Designing a minibinder against whitefly cytochrome b-c1 complex subunit 7

This site mixes aromatic and aliphatic side chains with charged ones, spread over helices and loops. A binder has to cover the greasy patches while leaving nearby polar groups with partners or access to water. The target is cytochrome b-c1 complex subunit 7 from Bemisia tabaci, and the binder is a helical protein of 75 residues. All structures and outcomes here are computed, and none has been confirmed by experiment.

Target sequence: MSVAYGRAFGRAPKFSHSLRKWAWSISGFKEYGLYHDDALHVDPIVEKALTRIPEDVRNARNHRIIRATQLSLMQRILPKEEWTTFEDDQKNRYLWKAIHDVVKEIDEENHWDKKY

Starting binder: QHIFERMAKLMKEKGIESLEELKEYIKDRIDDYLKHGHEHAHDEEKEEIKELAKFAYYLSYDGEDRFLYYLKKNQ

The predicted pose of the binder on its target:
């Protein structure tokens, strides 16, 4: 009983499951225990989205990022058994809905401002 | 440097005019690389393919509308 990210929104992806899994394997985030959403560039949209997720989710994100930063400064990576898996990342796309909502709100505001 | 900026520059350089064209370009480049290019690829090509793969991963779920907003803002 879980909601798979990516199935509920947007167009069907053109990229196969095997291509996505391969892309994850070469991403460079997994060795630091990060989810993809942890590493998103923090622009105004992401910044706003971060204010809309539960506090415990945001705190866990901060902890993962602090750990990753410490590893990077020491020039070390996690033991392989602690790496983030593709399956872990699929289950933890915690920013996607908030980002979608923020973009939708901005688009609606621009539509009204322009037309009316 | 933000990956969106690099992808927008790529679109301009290759004459790609839509996100759907970009996705097809990325798919074709990666498929070709995996089929017969990686044994002979230079380091520059390997890094380019890695970047395309990371962007494809980003787009796979919820990245499209944020990227489209970026393109609209920075025309």
């Amino acid at each position: 009983m879980s909601v798979a990210y990516g199935r509920a929104f947007g167009r069907a992806p053109k990229f196969s499951h095997s291509l996505r899994k391969w892309a994850w394997s070469i991403s460079g985030f997994k060795e630091y225990g990060l989810y993809h959403d942890d590493a998103l560039h923090v622009d105004p949209i992401v910044e706003k989205a971060l204010t809309r997720i539960p506090e415990d989710v945001r705190n866990a994100r901060n902890h993962r990022i602090i750990r990753a930063t410490q590893l990077s400064l020491m020039q070390r990576i996690l033991p392989k058994e602690e790496w983030t898996t593709f399956e872990d990342d699929q289950k933890n796309r915690y920013l996607w809905k908030a980002i979608h909502d923020v973009v939708k709100e901005i688009d609606e505001e621009n539509h009204w401002d322009k037309k009316y | 440097q933000h990956i969106f900026e690099r992808m927008a520059k790529l679109m301009k350089e290759k004459g790609i005019e839509s996100l759907e064209e970009l996705k097809e370009y990325i798919k074709d480049r990666i498929d070709d690389y995996l089929k017969h290019g990686h044994e002979h690829a230079h380091d520059e090509e390997k890094e380019e393919i890695k970047e395309l793969a990371k962007f494809a991963y980003y787009l796979s779920y919820d990245g499209e509308d944020r990227f489209l907003y970026y393109l609209k803002k920075n025309q």

Each trial changes the binder and is compared with the reference, the best design up to that point, beginning with the starting binder.

Trial 1 makes K50R and K54R in the third helix, where the lysines rest against target I26 and S27, respectively. The pair is predicted to be beneficial and is carried forward. R50 hydrogen-bonds to the backbone of target I26, while R54 bonds to that of S27 and touches F29. Arginine's reach and extra hydrogen-bond donors probably suit the exposed carbonyls at this helix end, though neither change is tested alone.

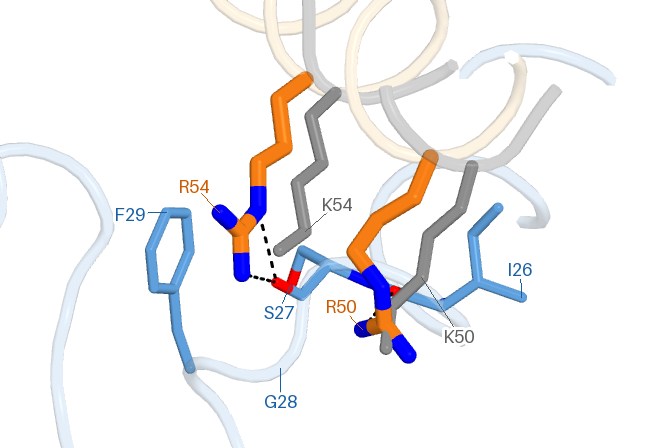
K50R and K54R near target I26, S27 and F29, with old side chains gray, new ones orange and target residues blue. Here and below, any dashes link polar atoms that lie close in one sampled model; the description keeps to bonds found in a majority of the models.

Trial 2 makes D62G in the loop after the third helix, where the aspartate only grazes target W96. Predicted binding is stronger, and G62 joins the reference. The glycine has no lasting target contact, but binder Y57 regains a hydrogen bond to target Q90 that was lost in trial 1. Glycine may ease the turn, or spare a carboxylate an awkward place beside an aromatic ring.

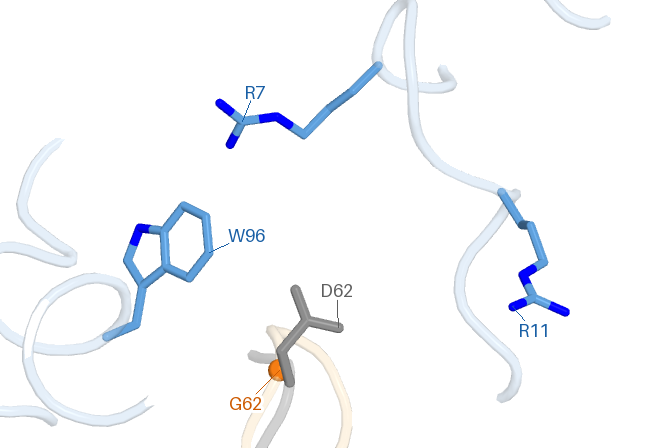
D62G with target R7, R11 and W96.

Trial 3 combines S60A and R66N. Binder S60 lies against target R20; R66, in the fourth helix, forms a salt bridge with target D43, bonds to the H41 backbone and touches I45 and I99. The pair is predicted to be strongly deleterious. No reliable bound arrangement emerges. Asparagine lacks arginine's charge and length, a plausible cause, but S60A may contribute.

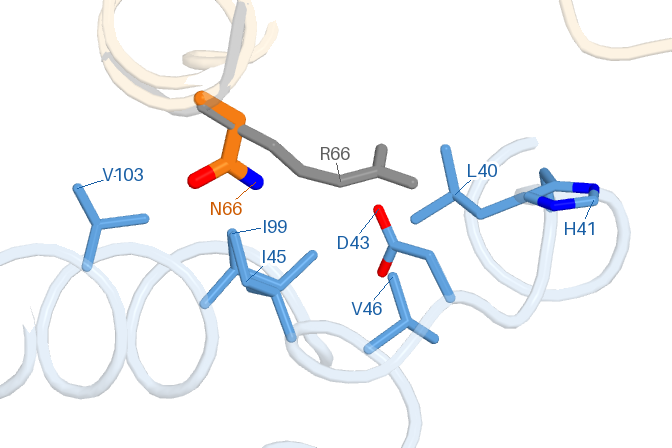
R66N, laid onto the reference pose, near target H41, D43, I45 and I99.

Trial 4 tries E20H and Y61M. Binder E20, in the second helix, has no stable partner, and Y61, in the third, leans on target R93. The result is predicted to be neutral, so the reference stands. H20 touches target R11 and bonds to the A12 backbone, while M61 reaches both R93 and W96. Added contacts evidently need not improve a design.

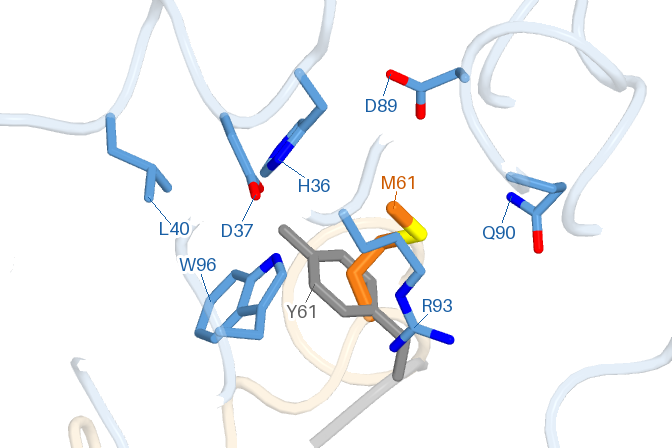
Y61M with target H36, R93 and W96.

Trial 5 introduces K23L and E24A in the second helix. The lysine touches target F15, and the glutamate has no steady contact. This variant is a much poorer predicted binder. L23 still meets F15 and A24 meets nothing, but binder L59 loses its hold on F15. Packing around that ring may be disturbed, although the contacts hardly explain so large a drop.

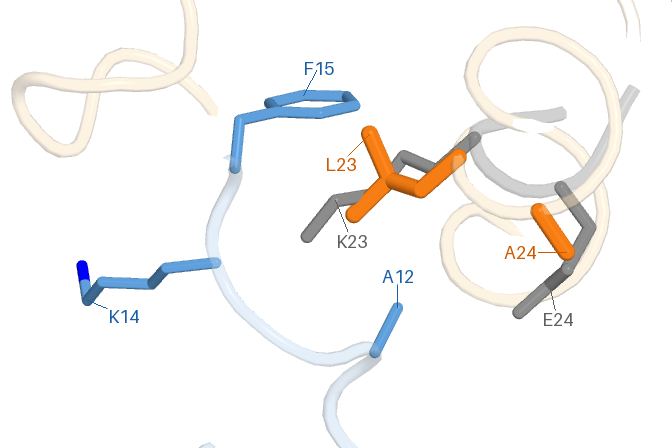
K23L and E24A near target K14 and F15.

Trial 6 pairs E20K with Y58F. Binder E20 has no regular partner, while Y58, in the third helix, sits against target H36 and L40. The changes are predicted to be harmless but bring no gain, and are not kept. K20 finds no partner either, and F58 keeps both contacts, suggesting that the ring matters more than its hydroxyl.

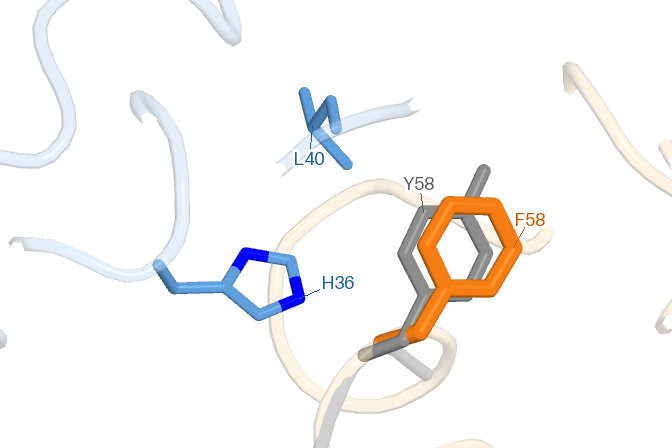
Y58F beside target H36 and L40.

Trial 7 makes H2Y and A56Y. Binder H2, in the first helix, touches target H41, and A56, in the third, touches F15. Predicted binding is far weaker. Y2 loses H41, while Y56 meets target F15 and L19 and bonds to the S16 backbone. Binder I26 parts from F15, and R66 from H41 and I45. The large ring may crowd a snug space, though H2Y could share the blame.

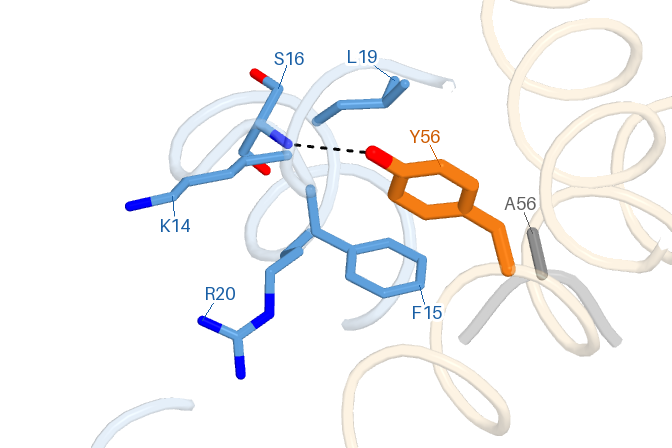
A56Y among target F15, S16 and L19.

Trial 8 makes Y61V and K72L. Binder Y61 rests on target R93, and K72, in the fourth helix, lies near the like charge of target K114. The variant is a better predicted binder and becomes the reference. V61 contacts target R93 and W96, L72 brushes Y5, and binder K23 gains a hydrogen bond to the target P13 backbone, although several hydrogen bonds elsewhere disappear. Compact nonpolar packing and relief of charge repulsion are both plausible reasons, and the trial cannot separate them.

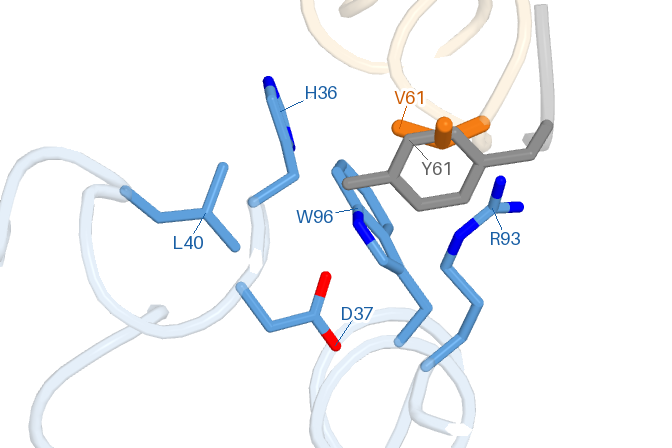
Y61V with target R93 and W96.

Trial 9 combines A56L and V61S, replacing the alanine beside target F15 and the valine against R93 and W96. Together they are predicted to be very harmful. L56 reaches target F15, L19 and R20, and S61 forms hydrogen bonds with R93 and W96, but binder I26 and L59 both lose F15. As with tyrosine, bulk at 56 seems to displace its neighbors.

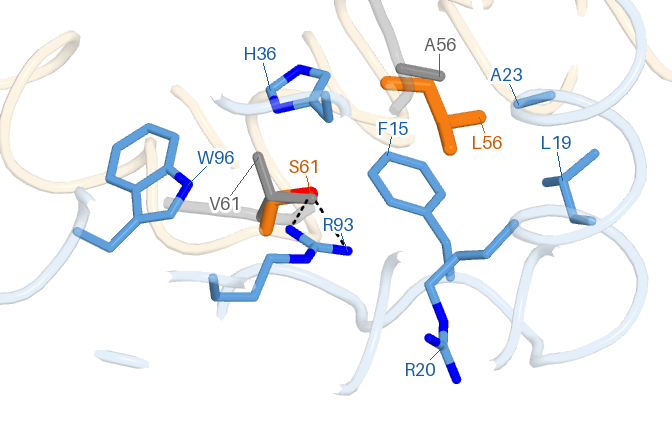
A56L and V61S with target F15, L19, R93 and W96.

Trial 10 joins E20D to V61S. In this reference, binder E20 touches target P13, and V61 meets R93 and W96. Predicted binding is weaker. D20 contacts target R11 instead, S61 makes the same hydrogen bonds as before, and binder K23 loses its bond to P13. Both serine variants fare badly, hinting that position 61 prefers a nonpolar side chain, though neither isolates it.

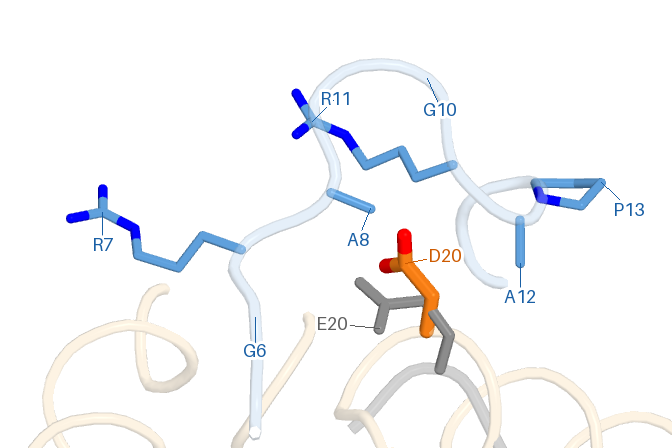
E20D near target R11, A12 and P13.

Trial 11 tests E24I and Y58H. Binder E24 lacks a steady partner, whereas Y58 now touches target H36, L40 and W96. The combination is predicted to be markedly deleterious. The binder shifts, I24 touches target P13, and H58 hydrogen-bonds to H36 but loses L40 and W96. Since phenylalanine was tolerated, histidine may be too small and polar for this patch; E24I may also matter.

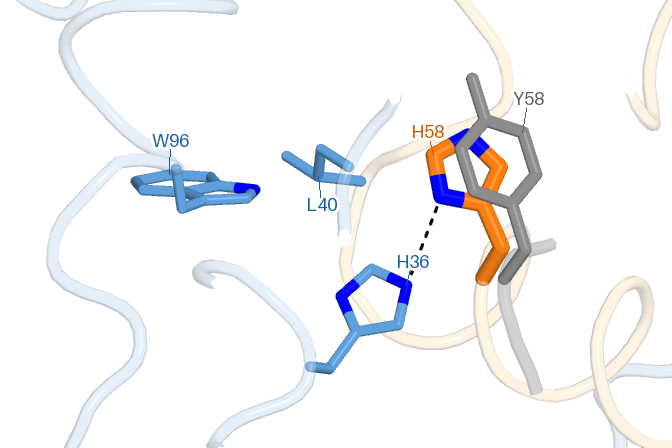
Y58H with target H36, L40 and W96.

Trial 12 makes D65E in the fourth helix, where the aspartate currently has no persistent target contact. The change is predicted to be neutral and is left behind. E65 comes near the like charge of target D107, so its extra length apparently finds nothing useful.

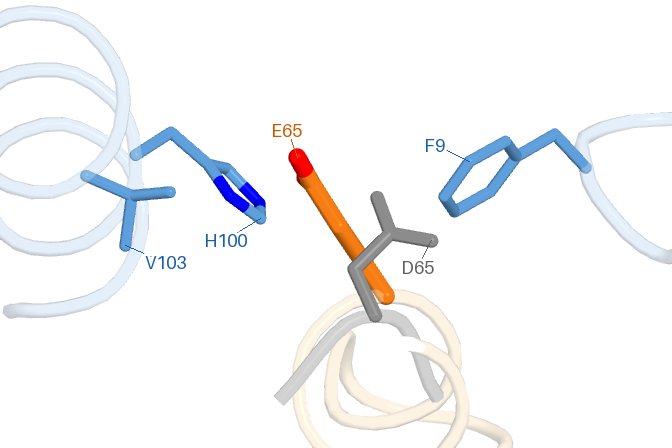
D65E near target F9, H100 and V103.

Trial 13 makes K27R and Y69F. Binder K27, in the second helix, lies on target L19, and Y69, in the fourth, skims D107 and N110. Predicted binding is essentially unchanged, and the reference stays. R27 keeps L19, probably because it offers a similar aliphatic stem, while F69 has no lasting contact.

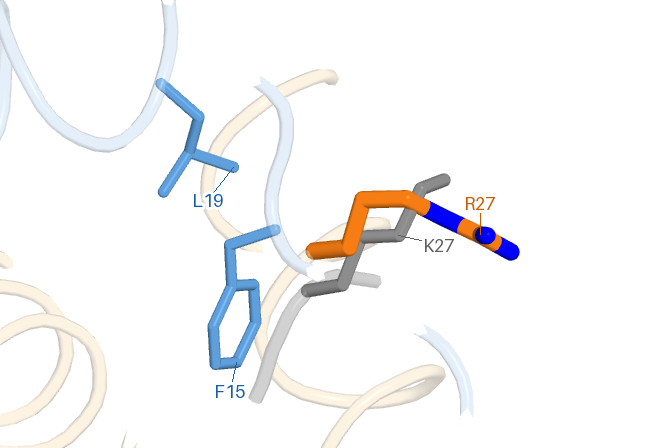
K27R beside target F15 and L19.

Trial 14 couples K27R with L59R. The lysine touches target L19, and the leucine, in the third helix, touches F15. The outcome is a far poorer predicted binder. The model cannot place it on the target with confidence. Because K27R was tolerated in trial 13, the likelier cause is L59R, which brings a charge into the nonpolar cluster around F15.

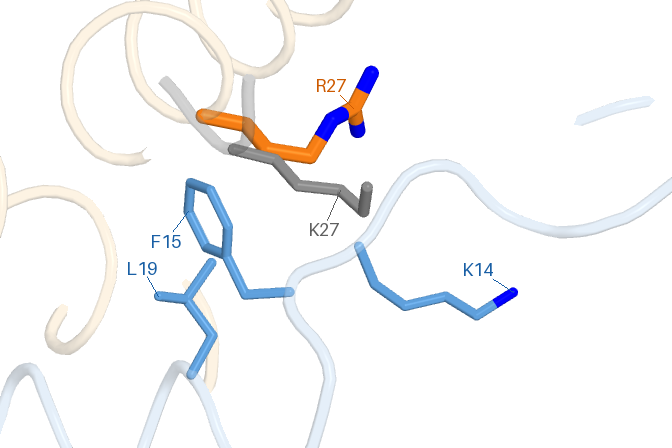
K27R with target K14, F15 and L19.

Trial 15 introduces E24P and A56F. Binder E24 has no regular contact, and A56 sits against target F15. The pair is predicted to be severely harmful. F56 touches target F15, L19 and W22, but the binder moves, its I26 loses F15 and its R50 loses the backbone hydrogen bond. Crowding at 56 again fits, although P24, which has no target partner, could also distort the second helix.

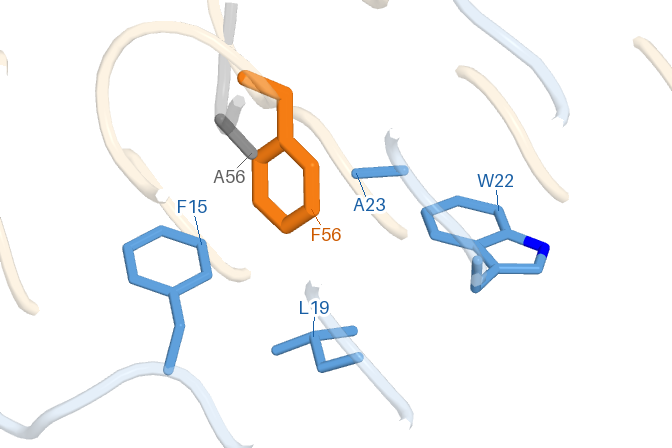
A56F among target F15, L19 and W22.

Trial 16 makes K23S and Y69F. Binder K23 bonds to the target P13 backbone and touches F15, while Y69 lightly meets D107 and N110. Predicted binding falls sharply. S23 keeps F15 but loses the hydrogen bond, and F69 settles against target I45 and I106. Y69F was tolerated earlier, which points to K23S. The leucine variant also fared badly before that bond appeared, so lysine's length or charge may matter beyond the bond itself.

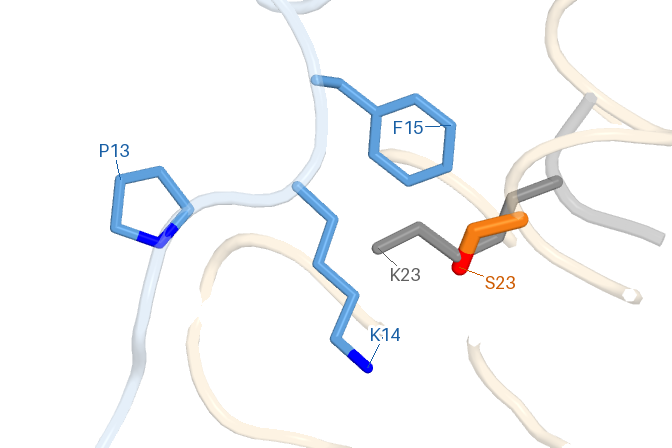
K23S near target P13, K14 and F15.

The best design is the one from trial 8, carrying K50R, K54R, D62G, Y61V and K72L. It is a far better predicted binder than the start, with a confidently modelled interface.

Final binder: QHIFERMAKLMKEKGIESLEELKEYIKDRIDDYLKHGHEHAHDEEKEEIRELARFAYYLSVGGEDRFLYYLLKNQ

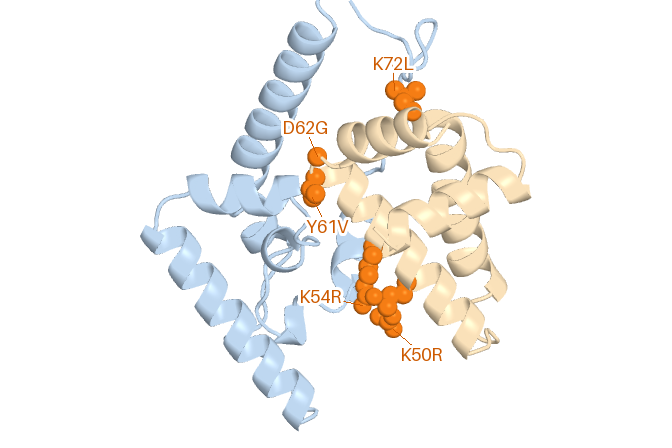
The whole final complex, with the target pale blue, the binder pale orange and side chains that differ from the start as orange spheres.

The predictions favor a close nonpolar fit around target F15, made by binder I26, L59 and a small A56, with lysine at 23 alongside. Binder I30, L34, I49 and A53 cover target W22, and Y57 lies among target R20, W24, H36 and F86 while bonding to D89 and R93; these positions were never varied. The favored designs have arginines at 50 and 54 for the target's backbone carbonyls, tyrosine or phenylalanine at 58 against target H36 and L40, and R66 paired with target D43. Glycine suits 62, and valine at 61 together with leucine at 72 is favored.

The predictions argue against bulk at 56, charge at 59 and shorter side chains at 23, and more tentatively against histidine at 58, serine at 61 and loss of R66. Most of these lessons rest on paired changes. Throughout, a new contact is a poor bargain if it costs the binder its fit around target F15.